# Interface edits in an antibody Fv against a phage head-tail adaptor

The target was a phage head-tail adaptor from Eubacteriales.

Target sequence: MSINSNMKSLILQEYRDIITPSMARKKEWVDLENPILIAIYETDSRVNTNNVRYNESSHIGLTFSKDISAKNRLRDGNMIYNIIGVNPQGRLSQVFLKVIENVK

Starting Fv, with heavy (HC) and light (LC) chains each numbered sequentially: VH: QVQLVQSGAEVKKPGASVKVSCKAFGYTFTRSAIHWVRQAPGQGLEWVGWIEPYGGKTNYAQKFQGRVTMTRDTSISTAYMELSRLRSDDTAVYYCARRDDNTAFPAIWGQGTMVTVSS VL: DIQMTQSPSSVSASVGDRVTIACRASESINMNLNWYQQRPGKAPQLLIYAASKLQSGVPSRFSGSGSGTDFTLTINSLQPEDFATYYCQQKNSKSSTFGGGTKLEIK

Predicted complex (target, then binder):
Amino acid sequence: MSINSNMKSLILQEYRDIITPSMARKKEWVDLENPILIAIYETDSRVNTNNVRYNESSHIGLTFSKDISAKNRLRDGNMIYNIIGVNPQGRLSQVFLKVIENVK
Amino acid sequence: QVQLVQSGAEVKKPGASVKVSCKAFGYTFTRSAIHWVRQAPGQGLEWVGWIEPYGGKTNYAQKFQGRVTMTRDTSISTAYMELSRLRSDDTAVYYCARRDDNTAFPAIWGQGTMVTVSS
Amino acid sequence: DIQMTQSPSSVSASVGDRVTIACRASESINMNLNWYQQRPGKAPQLLIYAASKLQSGVPSRFSGSGSGTDFTLTINSLQPEDFATYYCQQKNSKSSTFGGGTKLEIK
């Protein structure tokens, strides 16, 4: 099964200043309109490698997107993936992910 | 259960403005953008722009820059598209649409609003 | 701006036929391509997203393929309800563009 056939359409979020109805400013995670096509694979937590990002990741994502960074996070329904880091070199960006299961 | 319900048909003269509404039911209005797409009689689909309801951010097709304004009222879950300086080639059905939660692509469409511009 | 060229502009076919519809982007859009069906007097309905993924409730006789600049919608074994107009759409973070449409008519 190819990486393209394993890609899912997930919501990309960014942390953004917003103006509340009371005219206060606060920061919230907002859904970006354009989704990200990304293939996500679990890491093997029993393996300690020379790559610190890999060792801290619960998952690795592969995507054609070059517009994703550690300032973003991913939403898959109620699942949230924090982005530890992104290696943008090559045809596919490698995205280091840490899952957070509960979402507001 | 998720619905977008649009305002009724409008007849306008050239030079006037029109404001079309799109009311959302059955979902959190602020979660995703509302797109506006139009279709002249017998013609194809043409994207006008979108508005992000949470922050009010907009993006307009270059063709409509300067003539279109998209707004929303989150208290009544309603998005608006206003098109000014109307001309006869603005005659079209205007649709609002939003993405579905799983695919994040426009999959839920309003019923359309016919806008007729005639002298 | 990204231009979407759709071909053919119309096609006549019979129930049971296999039809292919092509869509070409003026620059690479990776897999960011959707296909819509529109019946007369109705709003468009999403068939395919991400070039090849079926929207919920869409019959399996519809399939999409392609990436980059060249994309195809295939309808296997046409049914009477499939006679409609079909549009491709690209969508990026700033804008969207539709193809010119392909009218599928009963022969």
């Amino acid at each position: 099964m190819s990486i393209n056939s394993n890609m899912k359409s997930l919501i990309l979020q960014e942390y953004r200043d917003i103006i509340t109805p009371s005219m206060a400013r606060k920061k919230e995670w907002v859904d970006l309109e354009n989704p990200i096509l990304i293939a996500i694979y679990e890491t093997d937590s029993r393996v300690n490698t020379n790559n610190v990002r890999y060792n801290e990741s619960s998952h690795i994502g592969l995507t054609f997107s070059k517009d994703i960074s550690a300032k973003n996070r991913l939403r898959d329904g109620n699942m949230i993936y924090n982005i530890i880091g992104v290696n943008p070199q090559g045809r596919l960006s490698q995205v280091f992910l840490k899952v957070i299961e509960n979402v507001k | 259960q998720v619905q977008l319900v649009q305002s009724g048909a409008e007849v306008k003269k050239p030079g006037a403005s029109v404001k079309v509404s799109c009311k959302a039911f059955g979902y959190t209005f602020t979660r995703s953008a509302i797109h506006w797409v139009r279709q002249a009689p017998g013609q194809g689909l043409e994207w006008v722009g979108w508005i992000e309801p949470y922050g009010g951010k907009t993006n307009y097709a270059q063709k409509f820059q300067g003539r279109v304004t998209m707004t929303r009222d989150t208290s009544i879950s309603t998005a608006y598209m206003e098109l000014s300086r109307l001309r006869s080639d603005d005659t079209a059905v205007y649709y609002c649409a939003r993405r579905d939660d799983n695919t994040a692509f426009p999959a839920i469409w309003g019923q359309g609003t016919m806008v007729t511009v005639s002298s | 701006d990204i231009q979407m060229t759709q071909s053919p502009s119309s096609v006549s076919a019979s129930v049971g036929d296999r039809v292919t519809i092509a869509c070409r982007a003026s620059e690479s859009i990776n897999m960011n391509l959707n296909w819509y069906q529109q019946r007369p007097g109705k709003a468009p309905q999403l068939l395919i997203y991400a070039a090849s993924k079926l929207q919920s409730g869409v019959p399996s006789r519809f399939s999409g393929s392609g990436s980059g600049t060249d994309f195809t919608l295939t309808i296997n074994s046409l049914q009477p309800e499939d006679f409609a107009t079909y549009y491709c759409q690209q969508k990026n973070s700033k804008s969207s563009t539709f193809g010119g449409g392909t009218k599928l008519e009963i022969k």

All structures and outcomes were computed predictions, and none was measured in an assay.

## Round 1

The combination of HC Arg31→Tyr, HC Tyr54→Trp, HC Arg99→Met and LC Asn92→Gln was strongly disfavored by the calculation relative to the starting design, which was retained. Originally, both arginines formed salt bridges with target Asp31, HC Tyr54 hydrogen-bonded to target Glu28, and LC Asn92 grazed target Asn34. The variant could not be placed reliably. Lost charge pairing may have contributed, but no edit could be singled out.

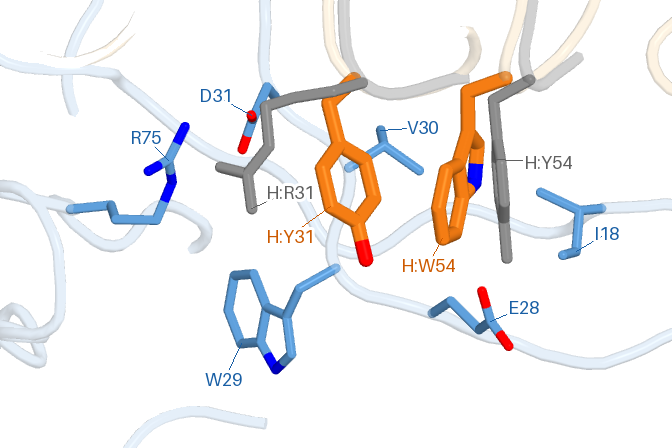
HC Arg31→Tyr and Tyr54→Trp are overlaid on the earlier pose near target Ile18, Glu28 and Asp31, with old side chains gray, new ones orange and target residues blue. Dashes in these pictures mark polar contacts in a single prediction; the description keeps to bonds found in a majority of the models.

## Round 2

LC Lys91→Arg left predicted binding essentially unchanged and was not adopted. Arginine kept the salt bridge to target Glu33, though not the lysine's packing against that residue or hydrogen bond to its backbone. Preserving the positive charge was apparently sufficient.

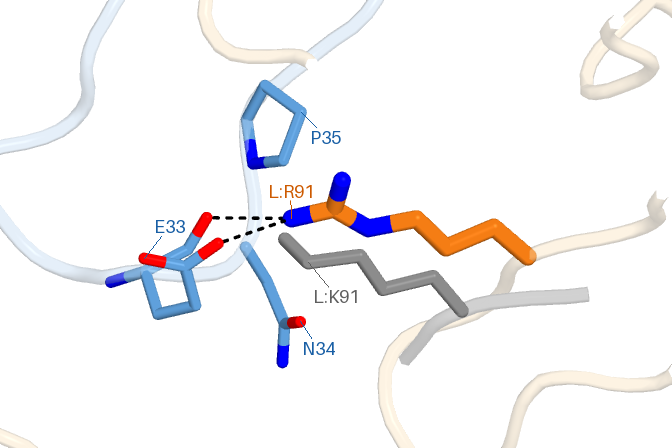
LC Lys91→Arg is shown beside target Glu33, Asn34 and Pro35.

## Round 3

With HC Lys57→Arg, LC Asn30→Tyr, LC Met31→Leu and LC Asn32→Tyr, the Fv was predicted to bind more tightly and became the best design so far. HC Arg57 gained a salt bridge to target Glu14 while remaining near the like charge of target Arg16. LC Leu31 preserved the methionine's contacts with target Asn4 and Met7.

Where the asparagines had made only glancing contact, LC Tyr30 lay against target Phe64, and LC Tyr32 packed against target Pro35 and Leu37 and hydrogen-bonded to their backbone. The longer side chains probably closed gaps, although their separate contributions were unresolved.

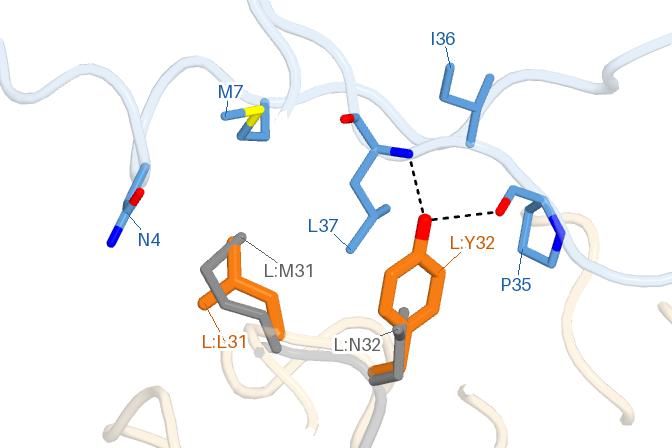
LC Met31→Leu and Asn32→Tyr are shown with target Asn4, Met7, Pro35 and Leu37.

## Round 4

LC Lys91→Arg, repeated on the updated design, was computed to be neutral, and lysine stayed. Either side chain formed a salt bridge with target Glu33 and a hydrogen bond with target Asn34, suggesting that they were interchangeable here.

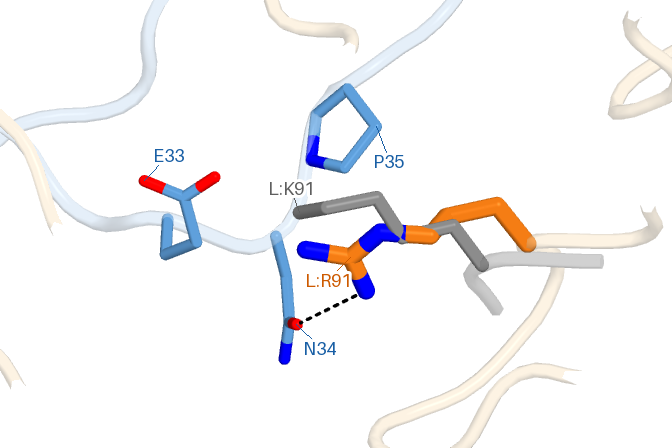
LC Lys91→Arg appears with target Glu33, Asn34 and Pro35.

## Round 5

HC Ala104→Asn was predicted to stabilize the complex and was carried forward. In CDR-H3, alanine had rested against target Pro35. Asparagine kept that contact, reached target Ile11 and hydrogen-bonded to the backbone of target Ser9. Its amide probably helped by supplying a polar partner that a methyl group could not.

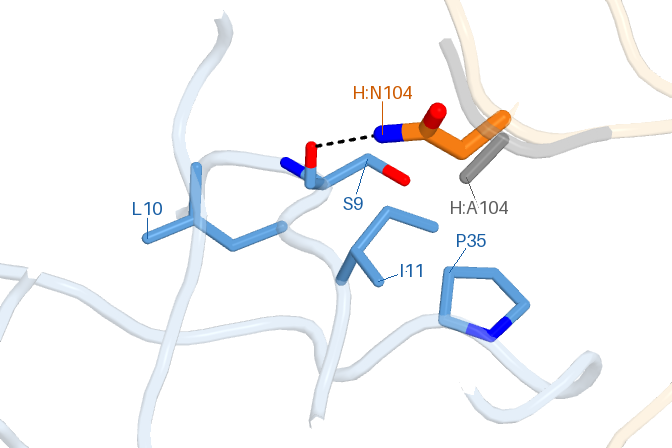
HC Ala104→Asn is shown among target Ser9, Ile11 and Pro35.

## Round 6

For LC Lys53→Met, the predicted effect was negative, and the edit was dropped. This CDR-L2 lysine had donated hydrogen bonds to the backbone of target Ser5 and Met7, whereas methionine only packed against Met7. LC Leu31 also lost contact with target Asn4 and Met7. The backbone here appeared to need a donor more than a nonpolar neighbor.

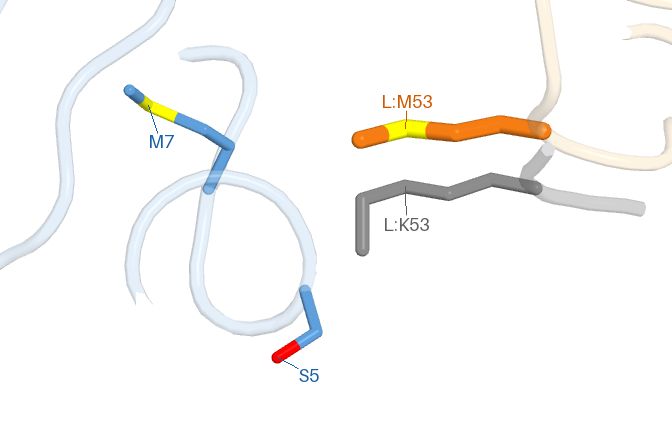
LC Lys53→Met is drawn beside target Ser5 and Met7.

## Round 7

Together, HC Tyr54→Leu and LC Tyr32→Phe were computed to be highly unfavorable and were discarded. Both positions still packed against the target, but their hydrogen bonds disappeared: from HC 54 to target Glu28, and from LC 32 to the backbone of target Pro35 and Leu37. HC Arg99 and LC Lys91 lost hydrogen bonds too. Packing alone seemed unable to replace one or both tyrosine hydroxyls.

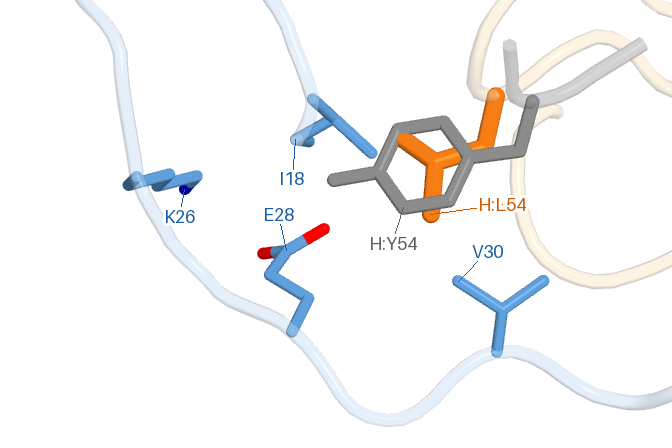
HC Tyr54→Leu is shown with target Ile18, Glu28 and Val30.

## Round 8

HC Glu52→Asp was predicted to destabilize the complex markedly, so glutamate remained. The salt bridge to target Arg16 survived, but nearby HC Tyr54 left target Glu28 for target Arg16 and the Asp17 backbone, while HC Arg31 paired with Glu28. Maintaining the bridge with a shorter acid may have pulled CDR-H2 into a poorer arrangement.

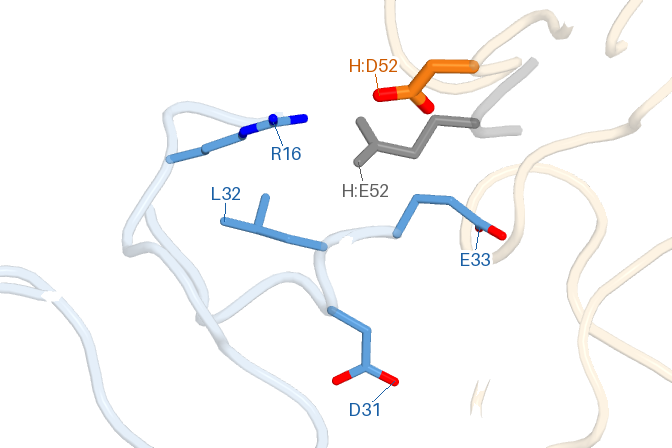
HC Glu52→Asp appears with target Arg16, Asp31 and Glu33.

## Round 9

A variant carrying HC Ala33→Gly, HC Tyr54→Phe, HC Arg99→Tyr and LC Leu31→Ile was predicted to bind far more weakly and was rejected. No dependable binding mode emerged. The edits removed the charge pairing HC Arg99 with target Asp31 and Glu33, the hydroxyl of HC Tyr54, and the HC Ala33 methyl beside target Glu33. They also reshaped LC 31 near target Met7. Any of these could have mattered.

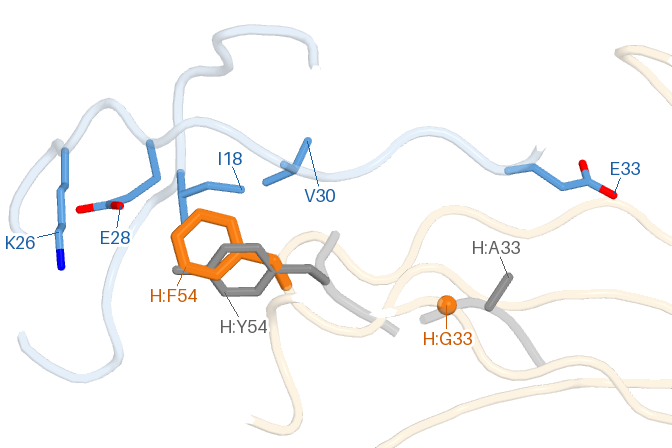
HC Tyr54→Phe and Ala33→Gly are shown with target Ile18, Glu28 and Glu33.

## Round 10

HC Ala33→Asn, HC Arg99→His, HC Phe105→Ile and LC Lys53→Met were jointly disfavored by the calculation and were not kept. In a shifted pose, HC Asn33 and His99 hydrogen-bonded to target Glu33, but the arginine's salt bridges were gone. HC Ile105 touched target Pro35 without reaching Leu37, and LC Met53 again lacked the lysine's backbone hydrogen bonds. The new neutral contacts apparently did not offset these losses.

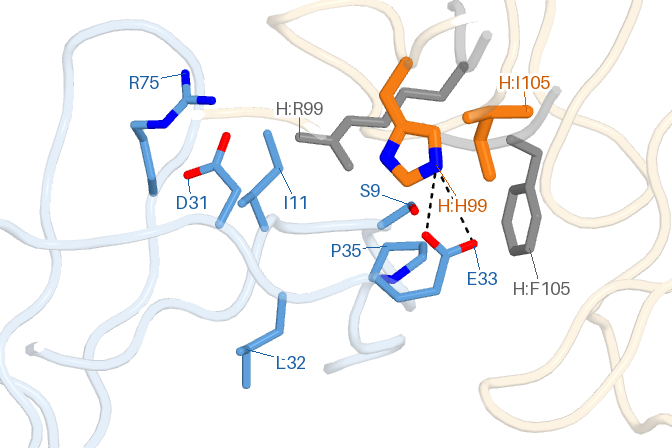
HC Arg99→His and Phe105→Ile are drawn with target Asp31, Glu33 and Pro35.

## Round 11

Pairing HC Phe105→Met with LC Leu31→Lys had a strongly negative predicted effect, and neither edit was retained. The phenylalanine had covered target Pro35 and Leu37, and the leucine had met target Asn4, Met7 and Phe64. The variant's placement was uncertain, but losing the ring or adding charge to this largely nonpolar surface could have been responsible.

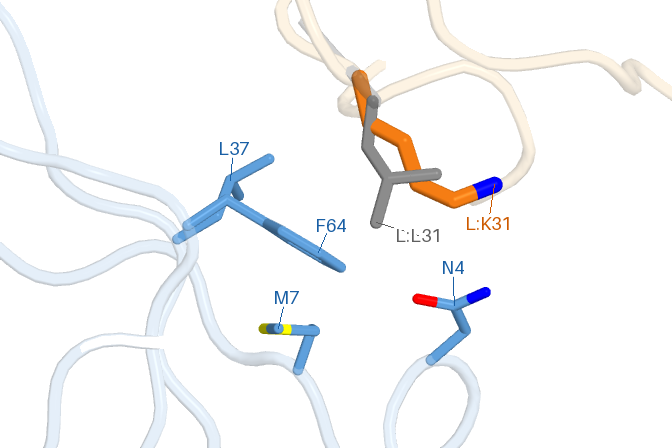
LC Leu31→Lys is shown near target Asn4, Met7, Leu37 and Phe64.

## Round 12

HC Arg99→Tyr with LC Lys53→Val was computed to be very unfavorable, leaving the best design so far unchanged. The modelled complex was too uncertain to assign contacts. Tyrosine could not reproduce the salt bridges to target Asp31 and Glu33, nor valine the side-chain hydrogen bonds to the target backbone at Ser5 and Met7, so both edits plausibly contributed.

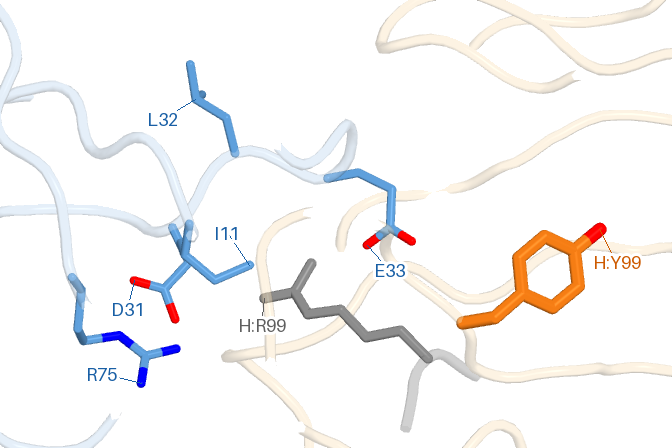
HC Arg99→Tyr is superimposed on the earlier pose beside target Ile11, Asp31 and Glu33.

## Round 13

The set HC Tyr54→Lys, HC Arg57→Tyr, HC Arg99→Leu and LC Leu31→Gly was predicted to destabilize the complex severely and was discarded. No reliable pose was obtained. Possible causes included the loss of arginines facing target Glu14, Asp31 and Glu33, of the ring against target Ile18, and of the leucine against target Met7.

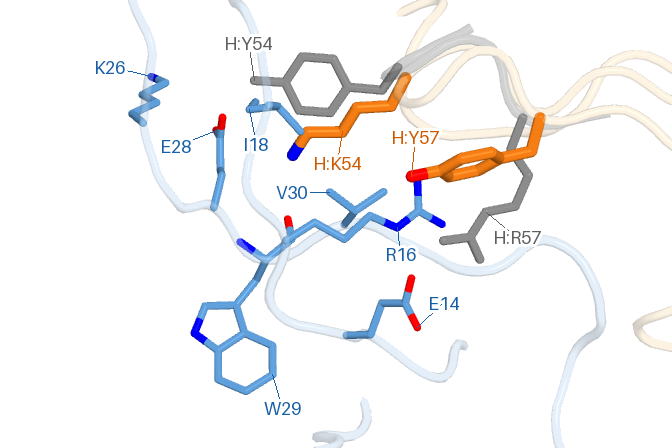
HC Tyr54→Lys and Arg57→Tyr are overlaid on the earlier pose with target Glu14, Arg16, Ile18 and Glu28.

## Round 14

HC Asn102→Asp made no appreciable difference in the calculation and was not adopted. Neither residue at this CDR-H3 position contacted the target consistently, which probably explained the tolerance for added charge.

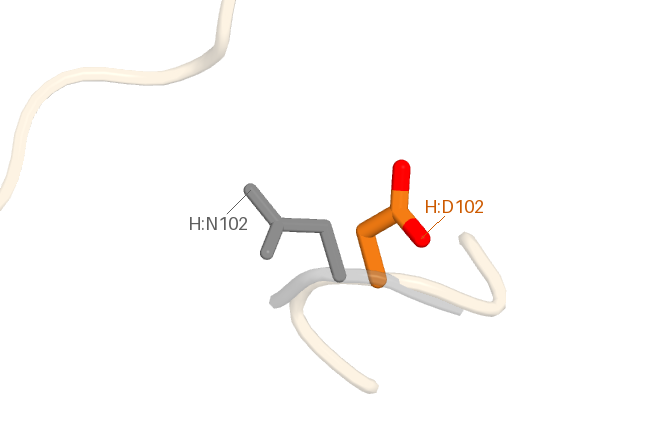
HC Asn102→Asp is shown with no target residue near enough to draw.

## Round 15

Combining HC Trp50→Phe and HC Arg99→Leu gave an Fv predicted to bind much more weakly, and it was set aside. Both original residues had engaged target Glu33, tryptophan by packing and arginine by charge. The variant had no well-defined pose, so disruption around this glutamate remained only a possible explanation.

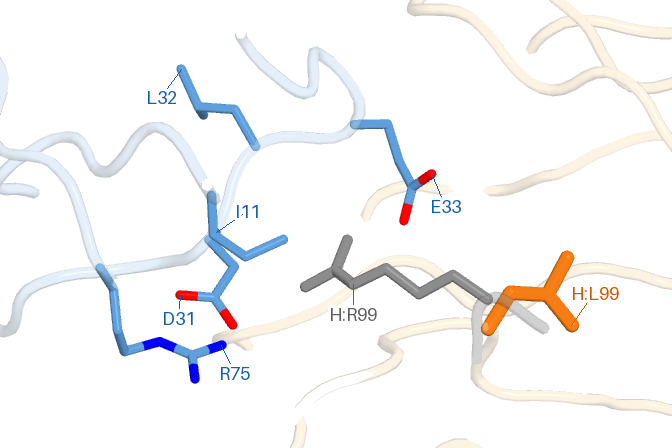
HC Arg99→Leu appears with target Ile11, Asp31, Glu33 and Arg75.

## Round 16

LC Lys91→Arg together with LC Asn92→Tyr was favored by the calculation, and the variant became the best design so far. In CDR-L3, Arg91 kept the hydrogen bond to target Asn34, while Tyr92 brushed target Asn34, Phe64 and Lys66, where asparagine had made no lasting contact. HC Arg99 lost its hydrogen bond to the target Leu32 backbone.

Because LC Arg91 alone had been neutral in earlier designs, the tyrosine or the pairing may have mattered. Such light contacts did not clearly explain the gain.

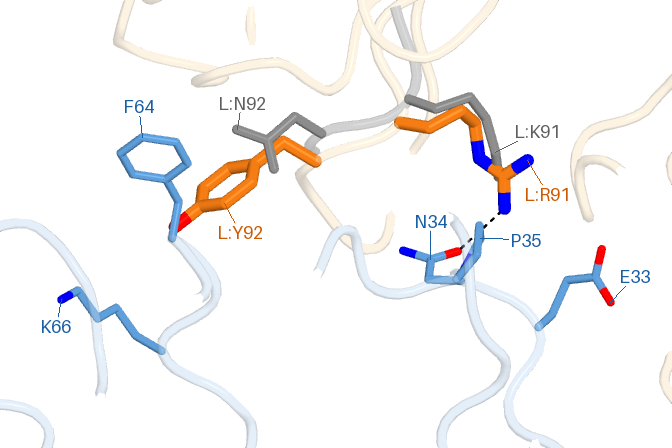
LC Lys91→Arg and Asn92→Tyr are shown with target Asn34, Phe64 and Lys66.

## Round 17

For HC Ser32→Val plus HC Pro53→Thr, the predicted effect was positive, and both were carried forward. Neither position touched the target persistently before or after, although LC Arg91 gained a hydrogen bond to the backbone of target Glu33. The edits adjoined HC Ala33, Glu52 and Tyr54 and may have acted indirectly through the shapes of CDR-H1 and CDR-H2.

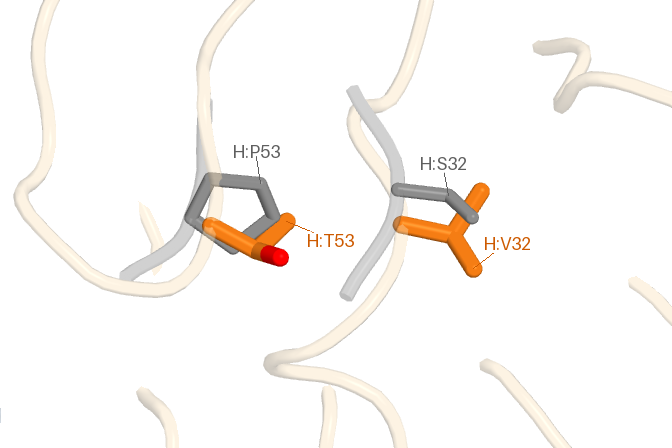
HC Pro53→Thr and Ser32→Val are shown without target residues, none being close enough.

## Round 18

LC Tyr32→His was computed to be unfavorable, and tyrosine was kept. Tyrosine had packed against target Ile36 and Leu37 and hydrogen-bonded to the Leu37 backbone. Histidine contacted target Leu37 and Phe64 but made no such bond, probably because it was too short.

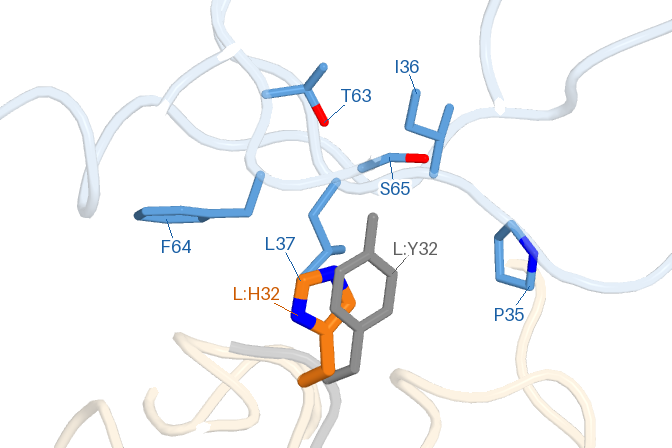
LC Tyr32→His is drawn with target Ile36, Leu37 and Phe64.

## Final design and target preferences

The best design overall combined the edits of rounds 3, 5, 16 and 17 and was predicted to bind far more tightly than the starting Fv.

Final sequences: VH: QVQLVQSGAEVKKPGASVKVSCKAFGYTFTRVAIHWVRQAPGQGLEWVGWIETYGGRTNYAQKFQGRVTMTRDTSISTAYMELSRLRSDDTAVYYCARRDDNTNFPAIWGQGTMVTVSS VL: DIQMTQSPSSVSASVGDRVTIACRASESIYLYLNWYQQRPGKAPQLLIYAASKLQSGVPSRFSGSGSGTDFTLTINSLQPEDFATYYCQQRYSKSSTFGGGTKLEIK

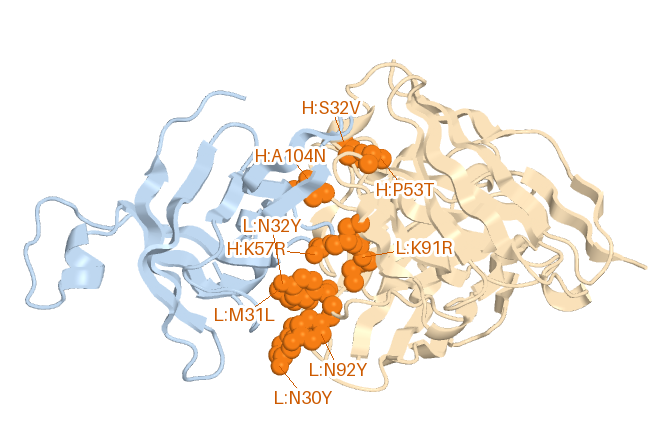
The final complex is shown with the target pale blue, the binder pale orange and side chains differing from the start as orange spheres.

The predictions favored charge matching at the target's acidic residues: HC Arg99 against Asp31 and Glu33, and HC Arg57 against Glu14. HC Ala33, His35 and Trp50 surrounded target Glu33, with lysine or arginine tolerated nearby at LC 91. Every variant lacking HC Arg99 was disfavored, although each carried other edits. Opposite target Arg16, HC 52 needed the length of glutamate as well as its charge.

They also favored hydrogen-bond donors able to reach the target backbone: HC Asn104 at Ser9, LC Lys53 at Ser5 and Met7, and LC Tyr32 at Leu37, each supported by a single-edit comparison. Less directly, combined edits supported HC Tyr54 at target Ile18 and Glu28, HC Phe105 at target Pro35 and Leu37, LC Tyr30 at target Phe64, and LC Leu31 at target Met7.

The calculations argued against neutralizing HC 99, shortening HC 52 or LC 32, and trading hydrogen-bonding side chains for ones that offered packing alone.